Engineer: The target is the chemotaxis protein CheY from Treponema pallidum, and the site spans helices, a strand and nearby loops.

Target sequence: MISKQDFPTINDRVPAGQKPNGAPYRVLVVDDSMFVSKQIGQILTSEGYEVADTAVDGVDGVEKYKAMSPGVDLVTMDITMPKMDGITALEKILEFDKNAKVVIISALGKEELVKKALLLGAKNYIVKPLDRKKVLERIASVLK

Starting antibody Fv: VH: EVTLKESGPALVKPTQTLTLTCTFSGFSLSTNGVGVGWIRQPPGKALEWLANIYSDGSKYYNPSLKNRLTISKDTSKNQVVLTMTNMDPVDTATYYCARVTRIGNDVWGQGTMVTVSS VL: DIQMTQSPSSLSASVGDRVTITCLASEDIGIFLAWYQQKPGKAPKLLIYAADLLESGVPSRFSGSGSGTDYTLTISSLQPEDFATYYCQQYSLSSLTFGGGTKVEIK

Backbone model:
């Protein structure tokens, strides 16, 4: 972690994606859209997060989470995906790791699915279209 | 349909112990992330949280009252019991039980009025 | 222990008015903020959970916003059935705290 005394002058700050020890928070991005995964990844890296991996569906996401655990600090999880949807993937990740921090990514108009995810233990949610400020706020809120 | 109902005495004398039972239906305390809590409201005043008990057996109490409160559950009977010792006239209130989930208190009982008076 | 400061304690408004109620947390509570409506003689009813999500059956004129420590409940066009007392609540698993309430009265 960079101390306040080590900051160059006016425009330098500690990126939100850094842990207190200076290492990046590591994020697994789960979305079946390459475009959305890239968009989320660009937003995250712009604030010092590390994208540990991306996954293309819920099966892939669960397998990668398990393989990297305890090395994943947060998962972003799209709801609608082929093979295994985000709600099912959320359940399986929480069965494996009850302390997993999962942020659901939802399409507009899917409030009942978001409610179901929150009831199951998702820590936050983000509604598309992705807004950089909202994405970063909701992710930082979970990691604080 | 999820329902909760409070039962217990309407009148308690100062220094006595209050025992309230919450009987609920439409859900089970065996479901992960689900609990039952107690909240009270003196006449004309704000809501005050008292205690929660969850499916995993964990219990949490209002710090200002924790030495007077005990919460327990009987999962097979769909009941949660609150005991509050050393009652005082200032404890006169409507007592509610409510379901607790990861989205807050989503279903409430109708409440039961408890008057503490000699 | 997390303190919740709710304001105003009461307000008077006419049907059709926009009403705004504020809740301040003594520390960051993230999305763990709910709003309740309580009418005289009735139990509270959950309106909003996770700071800004409407409970099923709640009219769309109700909305919540905020994050961190500052939260707002807004009623965009007050209706006769909205005259009630409103409470915010932080709902962590270790300790729960209600705001002091806001009584919304007819002008």
């Amino acid at each position: 972690m960079i101390s306040k005394q080590d900051f160059p002058t006016i425009n330098d700050r500690v990126p939100a994606g850094q842990k207190p020890n200076g290492a990046p928070y590591r994020v697994l991005v789960v979305d079946d859209s390459m475009f959305v995964s890239k968009q989320i990844g660009q937003i995250l890296t712009s604030e010092g997060y590390e994208v540990a991996d991306t996954a293309v569906d819920g099966v892939d996401g669960v397998e990668k989470y398990k393989a990297m655990s305890p090395g994943v600090d947060l998962v972003t999880m799209d709801i609608t995906m082929p093979k295994m949807d985000g709600i099912t993937a959320l359940e399986k990740i929480l069965e494996f790791d009850k302390n997993a921090k999962v942020v659901i990514i939802s399409a507009l108009g899917k409030e009942e699915l978001v409610k179901k995810a929150l009831l199951l233990g998702a820590k936050n949610y983000i509604v598309k279209p992705l807004d950089r400020k909202k994405v970063l706020e909701r992710i930082a809120s979970v990691l604080k | 349909e999820v329902t909760l109902k409070e039962s217990g005495p309407a009148l308690v004398k100062p220094t006595q112990t209050l025992t309230l039972t919450c009987t609920f239906s439409g859900f089970s305390l065996s479901t992960n992330g689900v609990g039952v809590g107690w909240i009270r409201q003196p006449p004309g005043k704000a809501l005050e949280w008292l205690a929660n008990i969850y499916s995993d057996g964990s219990k949490y109490y209002n710090p200002s009252l924790k030495n007077r409160l005990t919460i327990s559950k009987d999962t097979s009977k769909n009941q949660v019991v609150l005991t509050m010792t050393n009652m005082d006239p200032v404890d006169t209130a409507t007592y509610y039980c409510a379901r607790v989930t990861r989205i807050g208190n989503d279903v409430w009982g109708q409440g039961t009025m408890v008057t503490v008076s000699s | 222990d997390i303190q919740m400061t709710q304001s105003p304690s009461s307000l008077s408004a006419s049907v059709g008015d926009r009403v705004t109620i504020t809740c301040l947390a003594s520390e960051d509570i993230g999305i763990f903020l709910a709003w309740y409506q309580q009418k005289p003689g009735k139990a509270p009813k959950l309106l909003i959970y996770a700071a800004d999500l409407l409970e099923s059956g709640v009219p769309s004129r109700f909305s919540g916003s905020g994050s961190g420590t500052d939260y707002t409940l807004t009623i965009s066009s007050l209706q006769p059935e909205d005259f009630a007392t409103y409470y915010c609540q932080q709902y962590s698993l270790s300790s729960l705290t209600f705001g002091g309430g806001t009584k919304v009265e007819i002008k």

Analyst: All structures and binding changes here are computational predictions, not laboratory measurements. H: and L: mark the binder's heavy and light chains, each numbered sequentially, and unprefixed residues are CheY's.

At the start, H:Arg102 and H:Ile103 rest against Leu119, and L:Tyr49 against Lys115 and Leu118. L:Asp28, L:Asp52 and L:Glu55 form salt bridges with Lys144, Arg138 and Lys115, respectively.

Engineer: Is H:Asn32 to Leu expected to enhance or reduce affinity?

Analyst: It is expected to reduce it slightly, so the starting design stays. Neither side chain at this CDR-H1 position keeps contact with CheY. H:Arg102 gains a hydrogen bond to the Leu120 backbone, so the contacts don't explain the dip.

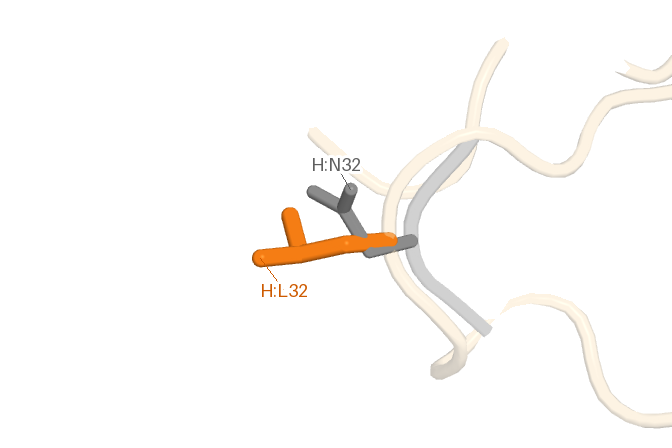
H:Asn32 to Leu, with the old side chain gray and the new orange; target residues, otherwise blue, are too distant to appear. These views use one predicted model apiece and draw its polar contacts as dashes; the discussion ignores those that don't recur across predictions.

Engineer: Predict which way affinity shifts with H:Asp56 to Lys and H:Arg102 to Asn.

Analyst: Downward; it likely drops sharply. H:Asp56 in CDR-H2 has no stable contact, but H:Arg102 in CDR-H3 lies along Leu119, Leu120 and Gly121 and hydrogen-bonds to the Leu119 backbone. Asparagine may be too short for that, though the variant cannot be placed reliably and the two effects can't be separated.

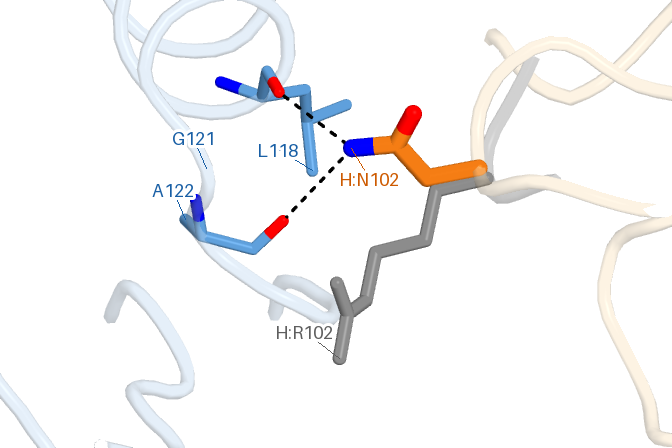
H:Arg102 to Asn near Leu118, Gly121 and Ala122, with the old binder laid onto the new pose.

Engineer: What do H:Val34 to Leu, H:Asp56 to Glu and H:Arg102 to Gly do to affinity?

Analyst: They lower predicted affinity greatly and leave the binding pose uncertain. Of the original residues, only the arginine steadily touches CheY. Glycine removes its side chain and may loosen the loop, although the CDR-H1 and CDR-H2 mutations could contribute.

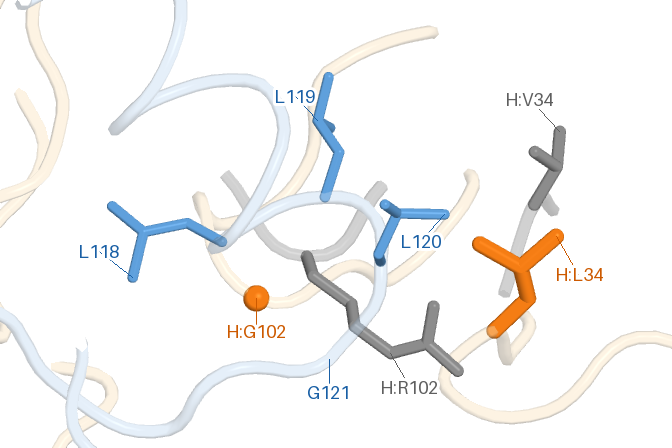
H:Arg102 to Gly and H:Val34 to Leu, with Leu118, Leu119, Leu120 and Gly121.

Engineer: Is L:Ser95 to Leu expected to be enhancing or reducing?

Analyst: Expected to be neither, so it isn't kept. This CDR-L3 position has no lasting contact before or after, so the added hydrophobic surface apparently finds no partner on CheY.

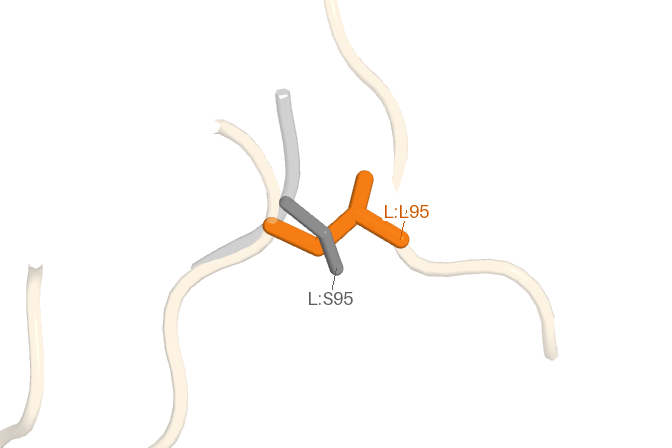
L:Ser95 to Leu, with no target residue close enough to draw.

Engineer: Which way do L:Gly30 to Trp and L:Tyr49 to Gln move affinity?

Analyst: Downward; a large drop is likely. L:Gly30 in CDR-L1 only grazes Ser141, and tryptophan may not fit there. Framework residue L:Tyr49 offers Lys115 and Leu118 a broad ring that glutamine lacks. Either mutation could be responsible, and the new contacts are too uncertain to read.

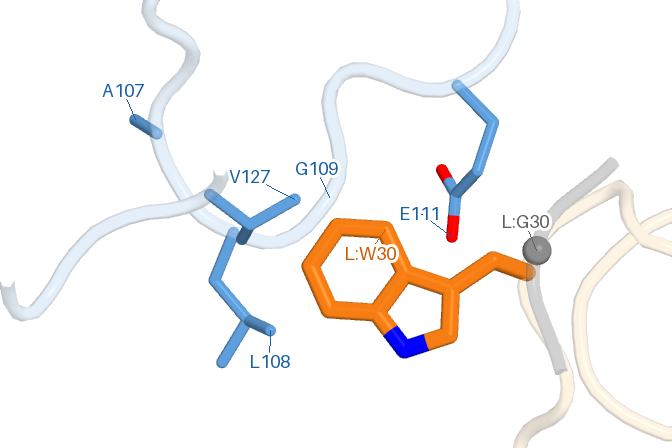
L:Gly30 to Trp near Leu108, Glu111 and Val127, with the old binder laid onto the new pose.

Engineer: What happens to affinity with H:Arg102 to Gln and L:Ile31 to Tyr?

Analyst: It is predicted to fall. Glutamine touches Leu118 but loses the arginine's backbone bond and packing. In CDR-L1, L:Ile31 leans on Asn124, whereas tyrosine lies against Glu137 and Arg138 and hydrogen-bonds to Glu137. H:Asn32 also gains a bond to the Lys98 backbone, and H:Ile103 meets Leu118. These gains apparently don't repay the losses.

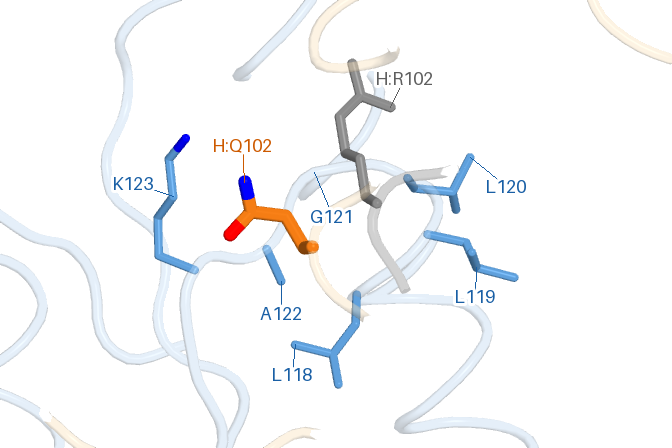
H:Arg102 to Gln beside the target stretch from Leu118 through Lys123.

Engineer: Should we expect L:Phe32 to Tyr to enhance or reduce affinity?

Analyst: It is expected to enhance it, making this the best design so far. The CDR-L1 phenylalanine has no stable contact, while tyrosine just brushes Lys123. The added hydroxyl may suit this polar spot, though such light contact explains little.

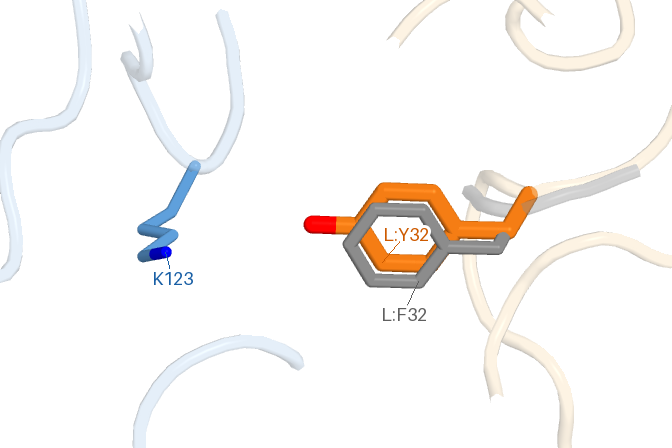
L:Phe32 to Tyr beside Lys123.

Engineer: From there, predict the direction for H:Val34 to Ile, H:Asn105 to Thr and L:Tyr32 back to Phe.

Analyst: Downward; affinity likely drops, so L:Tyr32 stays. Neither heavy-chain position engages CheY before or after, although H:Ile103 gains packing against Lys115 and Leu118. Phenylalanine still skims Lys123. Losing the hydroxyl is a plausible cause, given the previous variant, but it isn't isolated here.

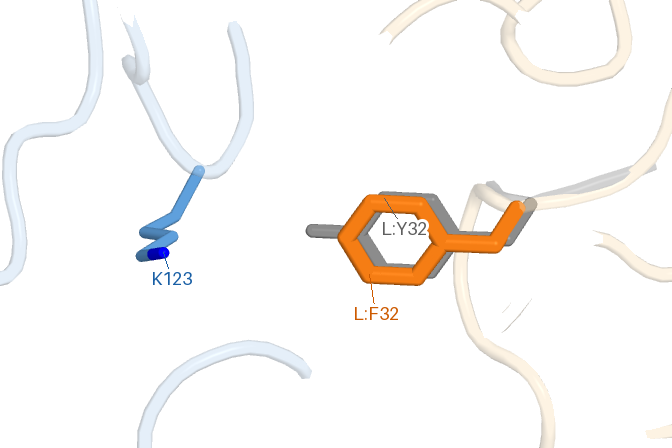
L:Tyr32 to Phe beside Lys123.

Engineer: What do H:Thr101 to Phe, L:Ile31 to Trp and L:Glu55 to Gln do?

Analyst: They lower predicted affinity steeply, with no dependable pose. H:Thr101 in CDR-H3 sits against Leu119 and L:Ile31 against Asn124, where large rings may crowd the interface. Neutralizing L:Glu55 in CDR-L2 also removes the charge that pairs with Lys115. Any of these could matter.

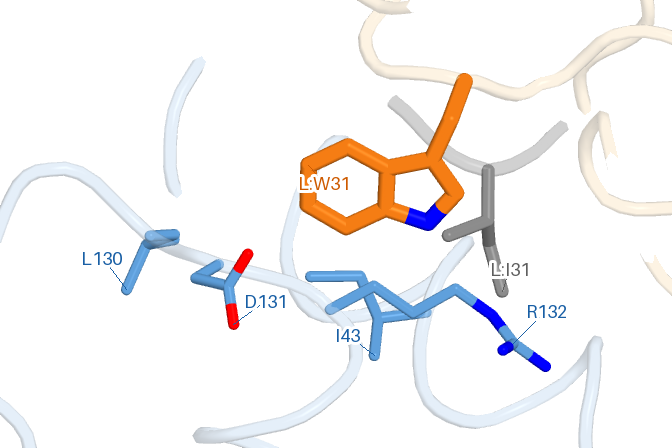
L:Ile31 to Trp near Ile43, Leu130, Asp131 and Arg132, with the old binder laid onto the new pose.

Engineer: Are H:Asn32 to Asp, H:Tyr54 to Asp and L:Ser92 to Glu expected to be enhancing or reducing?

Analyst: Expected to be enhancing, and all three carry forward. In CDR-L3, L:Glu92 forms a salt bridge with Lys144, where serine had no regular partner, and H:Ile103 gains contact with Lys115. The CDR-H1 and CDR-H2 positions still make no firm contact. Added negative charge may suit this lysine-rich site, but the credit belongs to the group.

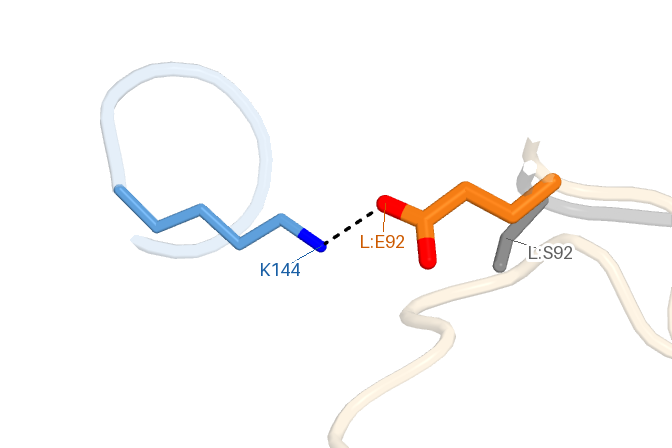
L:Ser92 to Glu beside Lys144.

Engineer: Predict how L:Ile29 to Gln shifts affinity.

Analyst: In neither direction; it is likely unchanged, and isoleucine stays. This CDR-L1 position loses its faint touch on Lys144. Also lost are the L:Glu92 salt bridge, the bond from L:Ser56 to Glu112 and the contact of H:Ile103 with Lys115. Meanwhile L:Ile31 meets Lys123 and Ser141, and L:Tyr32 bonds to the Ala122 backbone, so the changes may cancel.

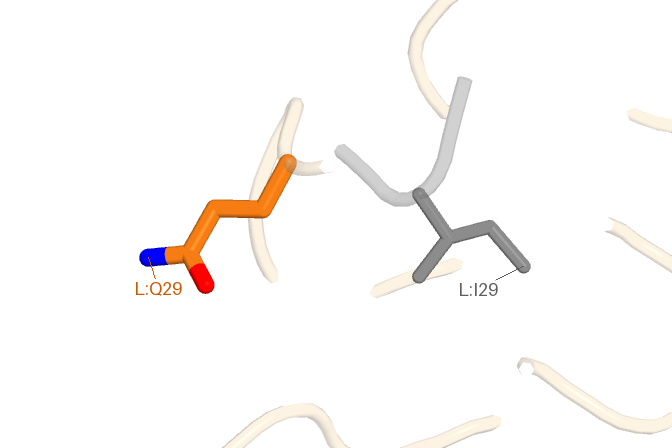
L:Ile29 to Gln, with no target residue close enough to draw.

Engineer: What do H:Tyr60 to His and L:Leu93 to Gly do to affinity?

Analyst: They raise predicted affinity slightly, giving a new best design so far. Neither position, in CDR-H2 and CDR-L3 respectively, holds on to CheY before or after, so the contacts leave this gain unexplained.

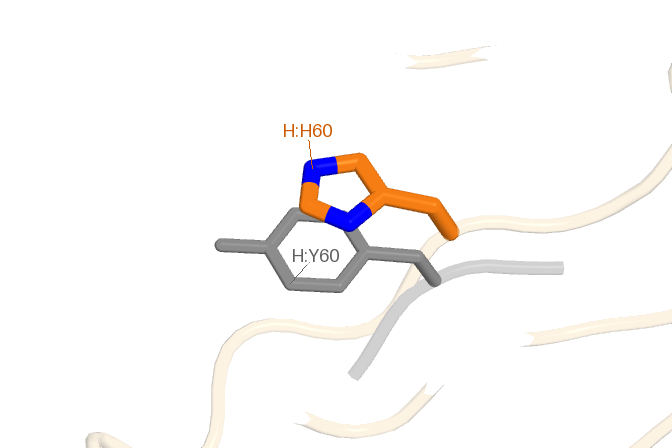
H:Tyr60 to His, with no target residue close enough to draw.

Engineer: Are H:Arg102 to Tyr and L:Glu92 to Tyr expected to enhance or reduce it?

Analyst: They are expected to reduce it greatly, and no trustworthy pose emerges. In the best design so far, H:Arg102 bonds to the backbones of Leu119 and Leu120, while L:Glu92 no longer keeps its salt bridge. That makes the arginine the likelier cause, since tyrosine cannot reproduce its array of hydrogen-bond donors.

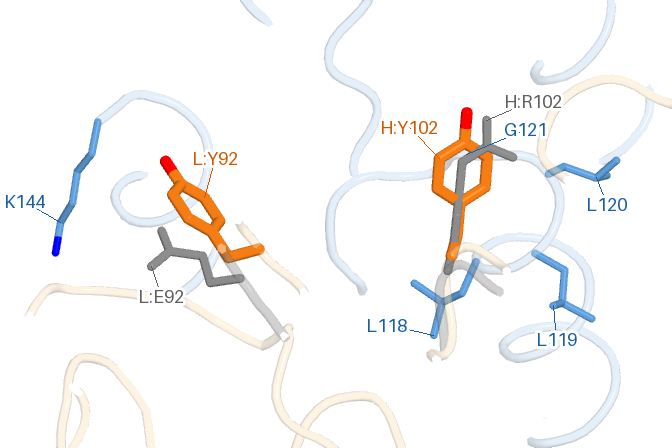
H:Arg102 to Tyr and L:Glu92 to Tyr, with Leu118 through Gly121 and Lys144.

Engineer: Which way does affinity go with H:Arg102 to Phe and L:Gly30 to Arg?

Analyst: Downward, likely by a lot. Phenylalanine's ring cannot donate those hydrogen bonds, and arginine may be too bulky where L:Gly30 approaches Ser141. Both are inferences, since the variant's placement is unresolved.

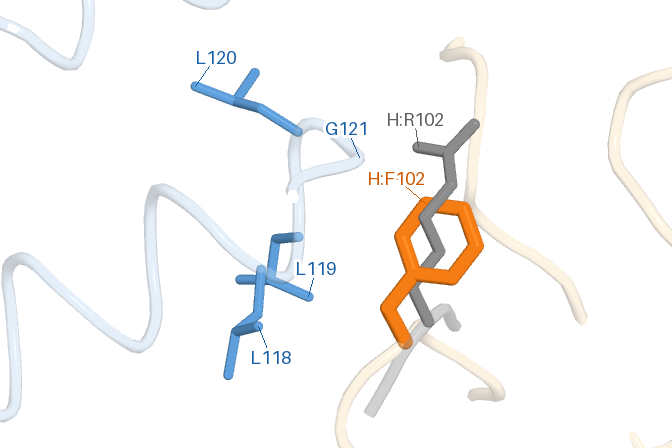
H:Arg102 to Phe with Leu118, Leu119, Leu120 and Gly121.

Engineer: What does H:Arg102 to Asn do alongside L:Glu92 to Ser and L:Gly93 to Leu?

Analyst: Together they lower predicted affinity sharply. Asparagine bonds to the Leu118 backbone but gives up the arginine's hold on Leu119 through Gly121. H:Ile103 loses Lys115, while L:Ile31 gains Arg138. The light-chain positions lack stable contacts either way, but these reversions undo parts of earlier gains and may share the cost.

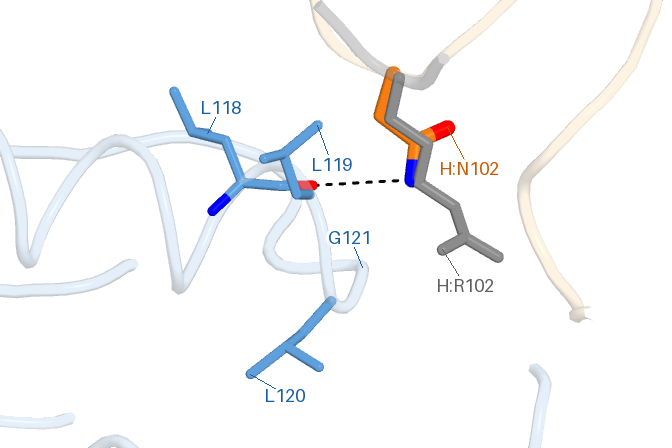
H:Arg102 to Asn with Leu118, Leu119, Leu120 and Gly121.

Engineer: Which design is best overall?

Analyst: The one carrying H:Asp32, H:Asp54, H:His60, L:Tyr32, L:Glu92 and L:Gly93. It is predicted to bind far better than the start, with a confidently modelled interface.

Its sequence: VH: EVTLKESGPALVKPTQTLTLTCTFSGFSLSTDGVGVGWIRQPPGKALEWLANIDSDGSKHYNPSLKNRLTISKDTSKNQVVLTMTNMDPVDTATYYCARVTRIGNDVWGQGTMVTVSS VL: DIQMTQSPSSLSASVGDRVTITCLASEDIGIYLAWYQQKPGKAPKLLIYAADLLESGVPSRFSGSGSGTDYTLTISSLQPEDFATYYCQQYEGSSLTFGGGTKVEIK

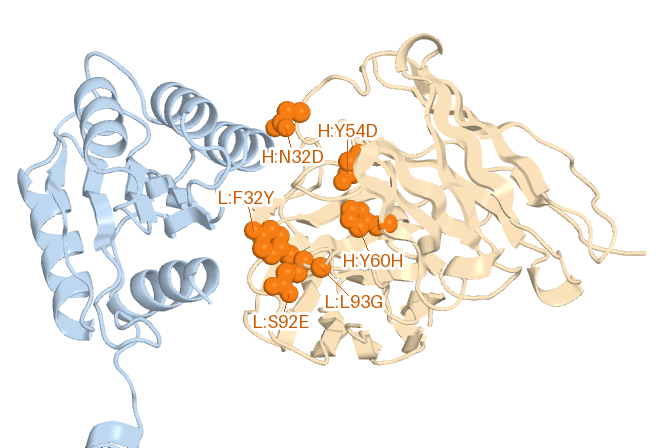
The whole final complex, with CheY pale blue, the binder pale orange and side chains that differ from the start as orange spheres.

Engineer: What does this target want from a binder?

Analyst: The predictions favor arginine at H:102, long enough to lie along Leu119 through Gly121 while donating hydrogen bonds to the backbone. H:Thr101 and H:Ile103 pack around Leu119 beside it, and the L:Tyr49 ring covers Lys115 and Leu118. They also favor keeping the acids L:Asp28, L:Asp52 and L:Glu55 opposite Lys144, Arg138 and Lys115, and the aliphatic L:Ile31 and L:Leu53 against Asn124 and Tyr125. L:Tyr32, which bonds to the Lys123 backbone in the final model, is the only gain traced to a single mutation.

They disfavor replacing H:Arg102, putting bulky residues at L:30, L:31 or H:101, and giving up L:Tyr49 or L:Glu55. Every variant doing so fares worse, though each carries other mutations too, and the most consistent warning is against losing the arginine.